The target was bacterial ribosome-binding factor A: MASIRCERVSTLLQKEIGEILLKGLRDPRIGFVTVTGVEVTKDMRSAKVFVSILGDALVKKETMEALHHARPYIQNQLGTRIRLRFMPILHFYLDESGERGARIESLIQKLHLETK

The starting antibody Fv, with each chain numbered sequentially, was: VH: QVQLVQSGAEVKKPGASVKVSCKASGYYFIRYGISWVRQAPGQGIEWMGWIIDGIRMTNYAQKVQGRVTMTTDRSTSTAYMDLRSLRSDDTAVYYCARDELKYTNGNLDWYPMDVWGQGTTVTVSS VL: DVVMTQSPLSLPVTLGQPASISCRSSQSVVDSDGNTNLNWFQQRPGQSPRRLIYKVSNRDSGVPDRFSGSGSGTDFTLKISRVEAEDVGFYYCMQNNQIPWTFGGGTKVEIK

Backbone model:
């Protein structure tokens, strides 16, 4: 029962945060970012937002710094899009698990690249 | 103010190589691509390829594949195009142009060539 | 390769009169996300090309509203509602839907 509500909120947050990032932010360091998961705490006071970033270590570091800086704006945009009684505080985490090959393959397909 | 400044004109003999530079300023170099195109005298525009610094990727037009290398230097925000085994039909003005690439949630949106360099004339003659 | 065919190749126009340039692609330039990847460039005499329009109809900042783009599928048009002296030069359509990116052969606009 409680886990179903947490899962519903996590799924909603992942969708809405993804759409906010898709529309772009003013900070040019925020690019090549995919939201891979959201975990809301039992008390719904905070949410872990996992992101995958395409790029080298420097690019990943700078993008994470930009996401932390943009958190208040992202939370404000989220508040205009969903009606929750209590909006959880977002915390961004880099997700480096297993998806690099699939993300690069998808980018190649979209760009119609010849990989060698 | 976004700006691309290219290296000066070159005169080369057939069989030589040329390396054209393109120094970017006024934007976050890592998140944009650079396309290279050329325009032979009195002719249209031919795309040669692009390079994206932030993902370390290149793509070359098949016509110049094997003769071209595109690189970037992140510390100086400079892109380079190296064309080898020059022929007289490589005589052209070479341009760099900035490409905007937006990628979020697996979706890619491409806004090509919004800012151009001033051009670099390369003349190949014996 | 996607072949981009422009017409006319030469367009002499009286000042203050409209001009229309056609561009046809040999295949669709619509991507899987529904974007139509067709752009228009202007090259004034002695200058670098300048992007006028992206995604068929979107004017770049600083481009006068007398320029407009339209079209769908494989058929596209650039219109200049009232030609001014500064509009002299070459105009190119370009597709960025597939590698290699390809330009049309160009249309020379000149004043009669």
């Amino acid at each position: 029962m409680a886990s179903i509500r947490c899962e519903r909120v996590s799924t909603l947050l992942q969708k809405e945060i993804g759409e906010i990032l898709l529309k772009g932010l003013r900070d040019p360091r925020i690019g090549f970012v995919t939201v891979t998961g959201v975990e809301v705490t039992k008390d719904m006071r905070s949410a872990k937002v996992f992101v995958s970033i395409l790029g080298d270590a420097l690019v990943k570091k700078e993008t994470m710094e930009a996401l932390h800086h943009a958190r208040p704006y992202i939370q404000n945009q989220l508040g205009t899009r969903i009606r929750l009684r209590f909006m959880p505080i977002l915390h961004f985490y880099l997700d480096e698990s297993g998806e690099r090959g699939a993300r690069i393959e998808s980018l190649i397909q979209k760009l119609h690249l010849e990989t060698k | 103010q976004v700006q691309l400044v290219q290296s000066g004109a070159e005169v080369k003999k057939p069989g030589a190589s040329v390396k054209v530079s393109c120094k970017a300023s006024g934007y976050y170099f890592i998140r944009y691509g650079i396309s290279w195109v050329r325009q032979a005298p009195g002719q249209g525009i031919e795309w040669m390829g692009w390079i994206i610094d932030g993902i370390r990727m290149t793509n070359y037009a098949q016509k110049v594949q094997g003769r071209v290398t595109m690189t970037t230097d992140r510390s100086t925000s400079t892109a380079y195009m190296d064309l080898r085994s020059l022929r007289s039909d490589d005589t052209a003005v070479y341009y760099c142009a900035r490409d905007e690439l937006k990628y979020t949630n697996g979706n890619l949106d491409w806004y090509p060539m919004d800012v151009w360099g001033q051009g670099t004339t390369v003349t190949v003659s014996s | 390769d996607v072949v981009m065919t422009q017409s006319p190749l030469s367009l002499p126009v009286t000042l203050g009169q409209p001009a229309s340039i056609s561009c046809r692609s040999s295949q669709s330039v619509v991507d899987s996300d529904g974007n139509t990847n067709l752009n228009w460039f202007q090259q004034r005499p002695g200058q670098s090309p300048r992007r006028l329009i992206y995604k068929v109809s979107n004017r770049d900042s600083g481009v006068p509203d007398r320029f407009s783009g339209s079209g769908s599928g494989t058929d596209f048009t650039l219109k200049i509602s009232r030609v001014e002296a500064e509009d002299v030069g070459f105009y190119y359509c370009m597709q960025n839907n597939q590698i290699p990116w390809t330009f049309g052969g160009g249309t020379k606009v000149e004043i009669k």

All structures and binding outcomes described here came from computational prediction, and none was measured in an experiment.

In the first trial, heavy-chain L101E appeared in the model to leave the binder worse at binding the target. Leu101, in CDR-H3, had rested against the target's Phe32, and with glutamate there the complex could not be modelled reliably. Putting a carboxylate against an aromatic ring probably gave up a hydrophobic contact and added the cost of burying a charge. The starting design remained the template.

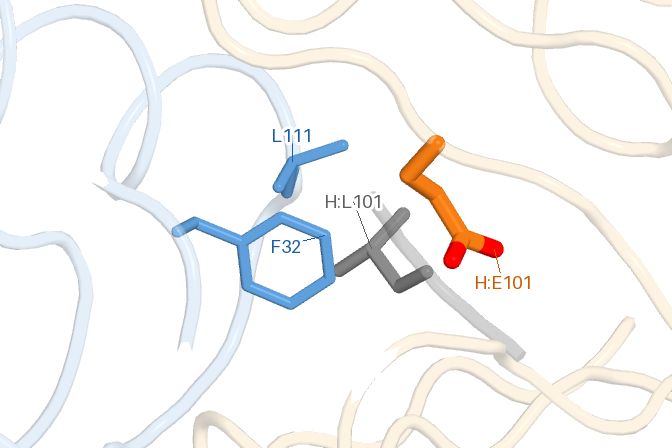
Heavy-chain L101E beside target Phe32 and Leu111, with the old side chain in gray, the new one in orange and target residues in blue. Each close-up shows one of several predicted models, with close polar atoms joined by dashes; the text follows the consensus of the predictions, so the two can differ.

With heavy-chain I30M, the binder was predicted to hold the target about as firmly as before. Ile30, in CDR-H1, had only grazed the target's Val59 and Glu62, whereas the longer methionine settled against Leu58 and Val59 on the same helix. The extra contact brought no clear benefit, perhaps offset by the cost of ordering a flexible side chain, and the edit was not kept.

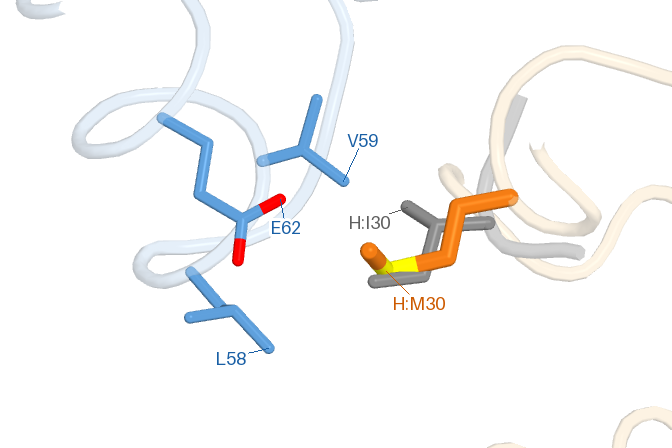
Heavy-chain I30M with target Leu58, Val59 and Glu62.

When heavy-chain T104I was made, the binder was predicted to bind far better. Thr104, in CDR-H3, had leaned on the target's Leu22 alone. Isoleucine reached Gly18, Leu21 and Leu22 on that helix, Gly31 in the following loop and Val33 on the strand beyond. It kept threonine's β-branching while trading the hydroxyl for more hydrocarbon, and so seemed to fill a hydrophobic pocket that threonine had left partly empty. Heavy-chain Arg31 and Lys102 also gained hydrogen bonds to the backbone of target Pro28 and Leu21, respectively. This variant became the template.

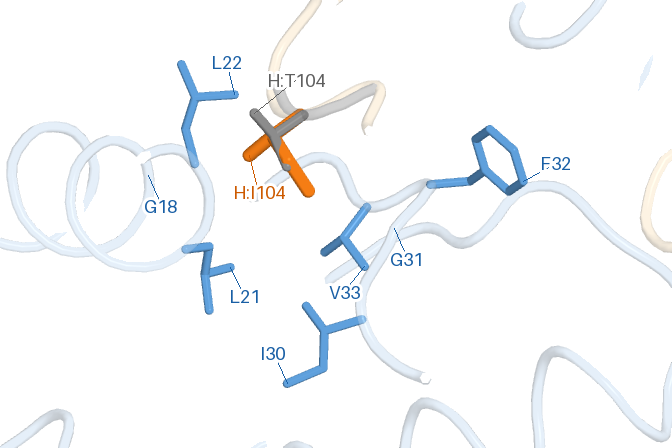
Heavy-chain T104I among target Gly18, Leu21, Leu22, Gly31 and Val33.

Next to that template, the variant carrying heavy-chain I30V + I104L + light-chain D33Y bound far worse in the prediction. The binder shifted on the target, and Leu104 retained only Leu22 from the pocket that isoleucine had occupied. In CDR-L1, Asp33 had formed a salt bridge with target Lys110, which tyrosine merely brushed. Heavy-chain Val30 stayed peripheral, much like the isoleucine it replaced. Both the poorer pocket fit and the lost ion pair were plausible causes, but the trial could not separate them. The template stood.

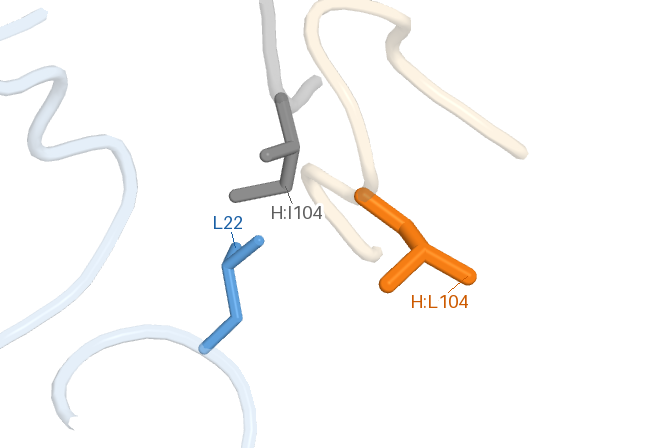
Heavy-chain I104L near target Leu22, with the old binder laid onto the new pose.

Relative to the template, heavy-chain Y32I + I104V + light-chain N35E greatly weakened the predicted association. No trustworthy pose emerged, so only the old contacts could be read. Heavy-chain Tyr32 had lain against target Pro28, Ile104 had filled its pocket, and light-chain Asn35 had just reached target Lys23. Losing a ring against proline and shortening the pocket residue by a carbon might each have hurt, and any attraction between the new glutamate and Lys23 was evidently not enough. None of the edits was kept.

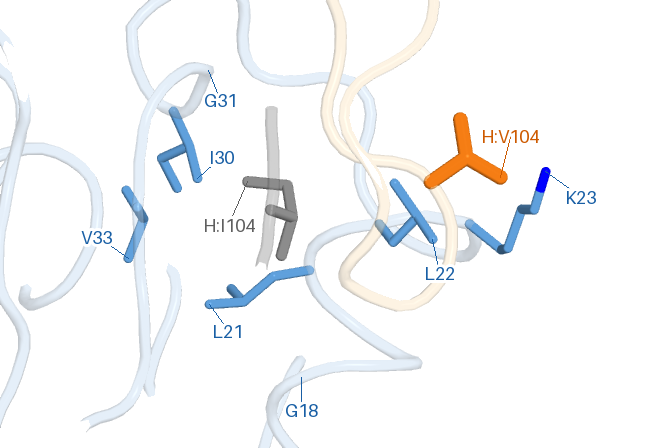
Heavy-chain I104V near target Gly18, Leu21, Leu22 and Val33, with the variant laid onto the earlier design's pose.

Predicted affinity improved after heavy-chain R31V. Arg31, in CDR-H1, had hydrogen-bonded to the backbone of target Pro28 and stretched across Pro28, Gly31 and Phe32. Valine made a more compact contact with Pro28 and Arg29, and its neighbour Ile30 gained a contact with target Val59, although heavy-chain Tyr28 lost its hydrogen bond to target Glu62. A small nonpolar group may have suited this loop better than a long cation close to the target's own Arg29. The variant became the template.

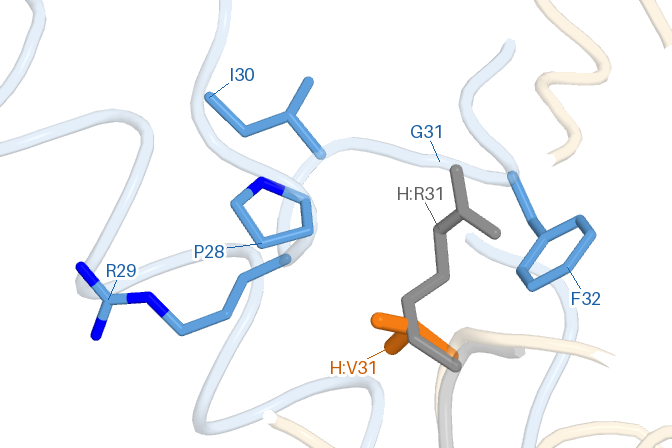
Heavy-chain R31V against the target loop from Pro28 to Phe32.

In the model, heavy-chain I55L left the binder no better or worse at binding. Ile55, in CDR-H2, had sat against the target's Phe32, Leu54 and Ile104, and leucine kept the first two. Some light-chain contacts with target Glu114 also disappeared. This hydrophobic patch seemed to accept either isomer, and the template kept isoleucine.

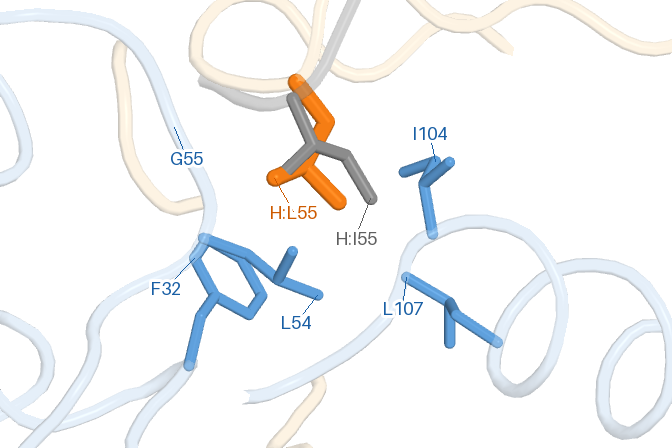
Heavy-chain I55L with target Phe32, Leu54 and Ile104.

With heavy-chain G54H + I55F + light-chain I99Y, the binder was predicted to hold the target far less firmly. Gly54 had only skimmed the target, whereas histidine met Phe32 and Val59 and hydrogen-bonded to the backbone of Leu54. Phe55 kept target Phe32 and Leu54 and exchanged Ile104 for Leu107, while Tyr99 in CDR-L3 traded a faint touch on target Thr115 for a contact with His112. These local gains did not explain the result. However, heavy-chain Tyr28 came away from target Arg29, and Ile30 from Leu58 and Val59, suggesting that the added bulk had displaced CDR-H1. The template was unchanged.

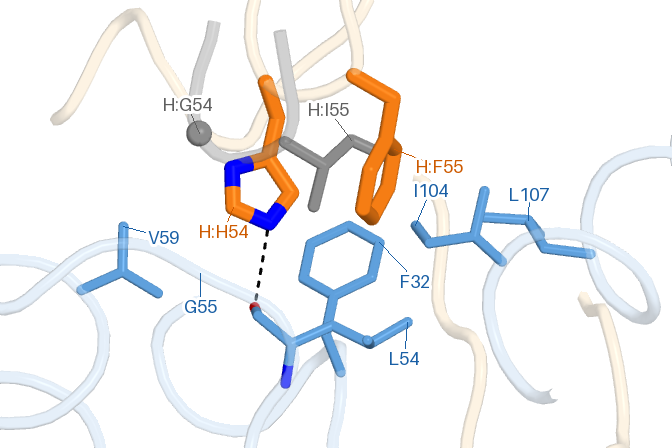
Heavy-chain G54H + I55F with target Phe32, Leu54, Val59 and Leu107.

Once light-chain D31V was made, the binder was expected to bind worse. Asp31, in CDR-L1, had lain against target Glu114, so removing a like charge might have looked helpful. Yet valine made no lasting contact, the adjacent Ser32 lost its hydrogen bonds to target Lys110 and Glu114, and heavy-chain Gly106 lost its backbone hydrogen bond to Lys110. The aspartate may have been holding this polar network in shape, and it stayed in the template.

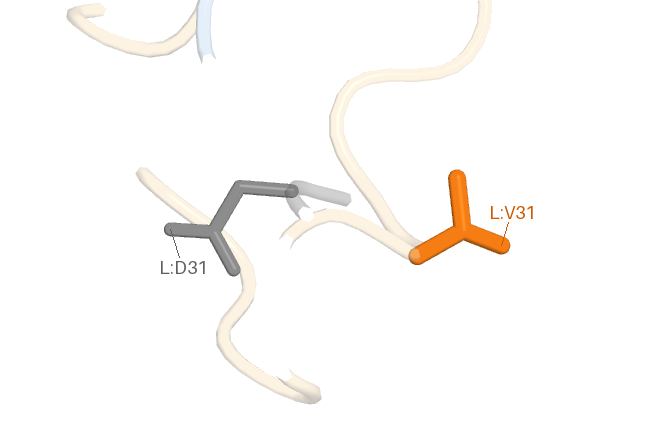
Light-chain D31V, with the old binder laid onto the new pose and no target residue close enough to be drawn.

Compared with the template, the heavy-chain E100W + Y103W + W110R variant bound better in the prediction. All three positions lay in CDR-H3. Glu100 had made no steady contact, whereas Trp100 lay against target Pro28 and hydrogen-bonded to its backbone. Trp103 preserved tyrosine's backbone pairing with target Gly31 and Val33; it gave up a hydrogen bond to the backbone of Leu107 but spread its larger ring over Phe32, Ser106, Leu107 and Lys110. Trp110 had hardly reached target Leu111, while Arg110 formed a salt bridge with Glu114. Each change made chemical sense, though none could be credited alone, and all three entered the template.

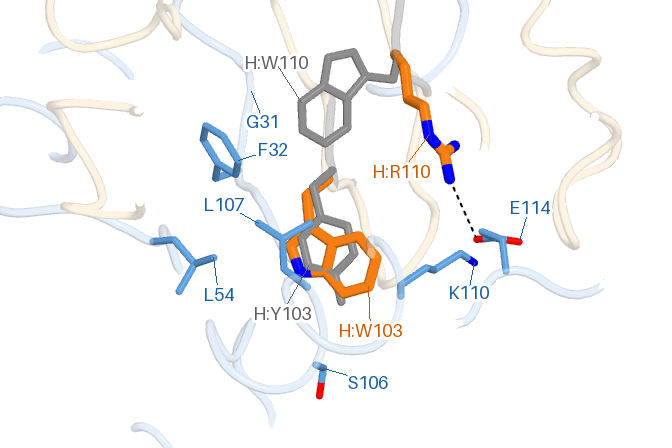
Heavy-chain Y103W + W110R with target Phe32, Ser106, Leu107, Lys110 and Glu114.

Tried again on this new template, heavy-chain I55L did not appreciably alter the predicted association. This time leucine kept all of isoleucine's partners, the target's Phe32, Leu54 and Ile104. Heavy-chain Met57 lost touch with target Leu111, and light-chain Ser32 regained a hydrogen bond to Glu114. The site again seemed indifferent to where the side chain branched, and isoleucine stayed.

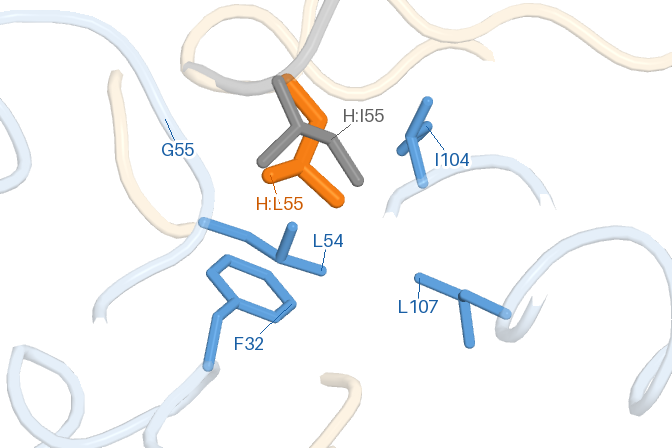
Heavy-chain I55L beside target Phe32, Leu54, Ile104 and Leu107.

Predicted affinity fell sharply after heavy-chain I104R + D109V + R110K. The model could not place the binder with any certainty. In the template, Ile104 had sat among target Gly18, Leu21, Leu22 and Val33, while Asp109 and Arg110 had formed salt bridges with target Lys23 and Glu114, respectively. Arginine was probably too long and too charged for the pocket, and valine could not pair with Lys23. Lysine at least preserved the charge at 110, but the individual effects were unresolved. The edits were dropped.

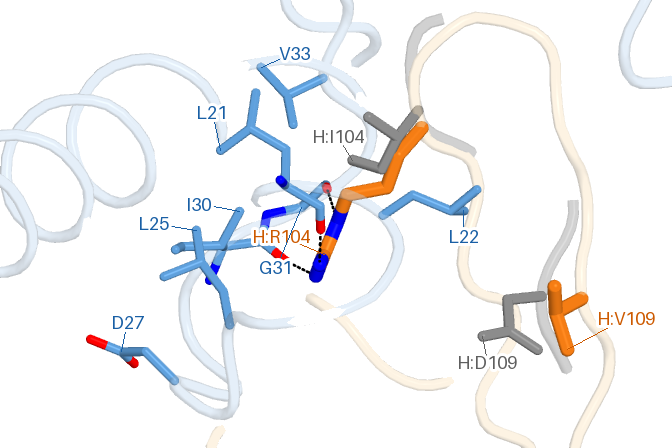
Heavy-chain I104R + D109V near target Leu21, Leu22 and Val33.

In the model, light-chain I99V left binding about where it had been. Like isoleucine, valine made a backbone-to-backbone hydrogen bond with target Leu111 and rested against His112, so the missing carbon apparently mattered little. The salt bridge from heavy-chain Arg56 to target Asp56 disappeared without an evident penalty. The template retained Ile99.

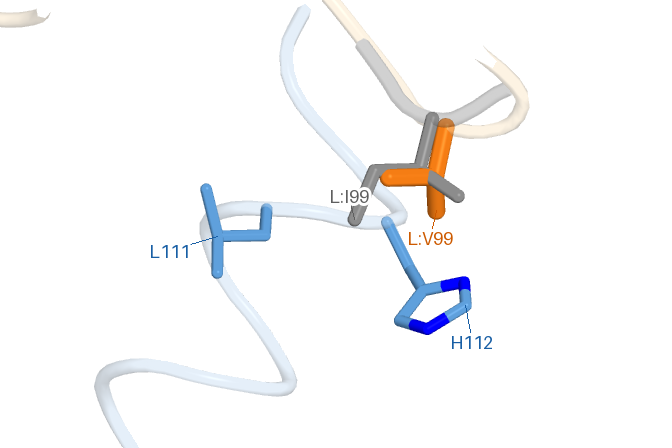
Light-chain I99V with target Leu111 and His112.

With heavy-chain N59D + I104P + G106T, the binder was predicted to hold the target far less firmly, and no dependable pose was found. Asn59, in CDR-H2, had been only loosely associated with target Leu111 and His112, as had Gly106 with Lys110. Proline would have filled less of the Ile104 pocket and constrained the backbone right beside the residue that paired with the target's strand. Replacing glycine could have strained the same loop further, though these remained inferences about a combined change. The template was kept.

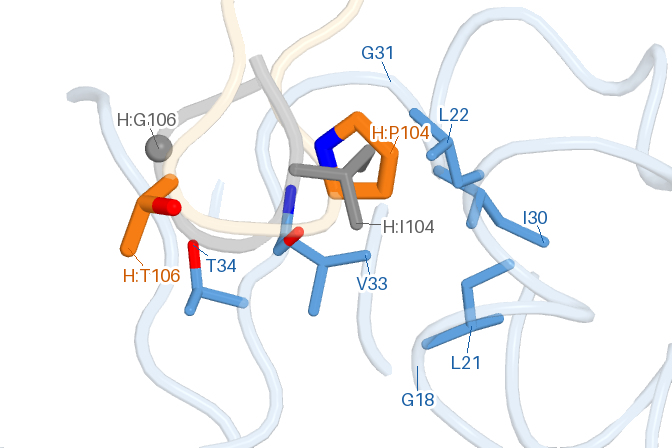
Heavy-chain I104P + G106T near target Gly18, Leu21, Leu22, Val33 and Thr34.

The best design overall carried heavy-chain R31V + E100W + Y103W + T104I + W110R on an unchanged light chain. It was modelled with a confident interface and predicted to bind far better than the starting design: VH: QVQLVQSGAEVKKPGASVKVSCKASGYYFIVYGISWVRQAPGQGIEWMGWIIDGIRMTNYAQKVQGRVTMTTDRSTSTAYMDLRSLRSDDTAVYYCARDWLKWINGNLDRYPMDVWGQGTTVTVSS VL: DVVMTQSPLSLPVTLGQPASISCRSSQSVVDSDGNTNLNWFQQRPGQSPRRLIYKVSNRDSGVPDRFSGSGSGTDFTLKISRVEAEDVGFYYCMQNNQIPWTFGGGTKVEIK

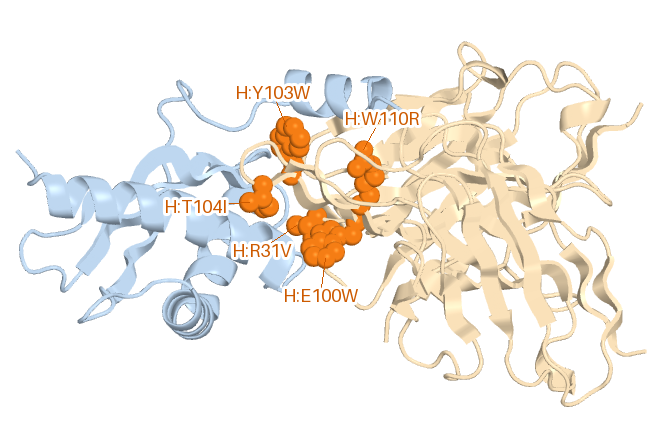
The final complex, with the target in pale blue, the binder in pale orange and the side chains that differ from the start as orange spheres.

Above all, the predictions favored isoleucine at heavy-chain 104, in the pocket formed by the target's Gly18, Leu21, Leu22 and Val33. It far outdid threonine, and every variant with leucine, valine, arginine or proline there fared far worse, although always alongside other edits. Around it, the preferred CDR-H3 ran its backbone along target Gly31 and Val33 and brought Leu101 and Trp103 against Phe32. That phenylalanine was best met with nonpolar side chains, including isoleucine or leucine at heavy-chain 55. The target's Pro28 loop favored a compact valine over arginine at heavy-chain 31, with Tyr32 and Trp100 alongside in the best design.

Around this hydrophobic core, the favored design matched charges, pairing heavy-chain Asp109 with target Lys23, heavy-chain Arg110 with target Glu114 and light-chain Asp33 with target Lys110, though no trial isolated these pairs. Heavy-chain 30 and light-chain 99 tolerated conservative hydrophobic swaps without gain. The predictions argued against a negative charge at heavy-chain 101, against adding bulk at heavy-chain 54 and 55 together with light-chain 99, and against trading light-chain Asp31 for a hydrophobic residue merely because it sat near a like charge.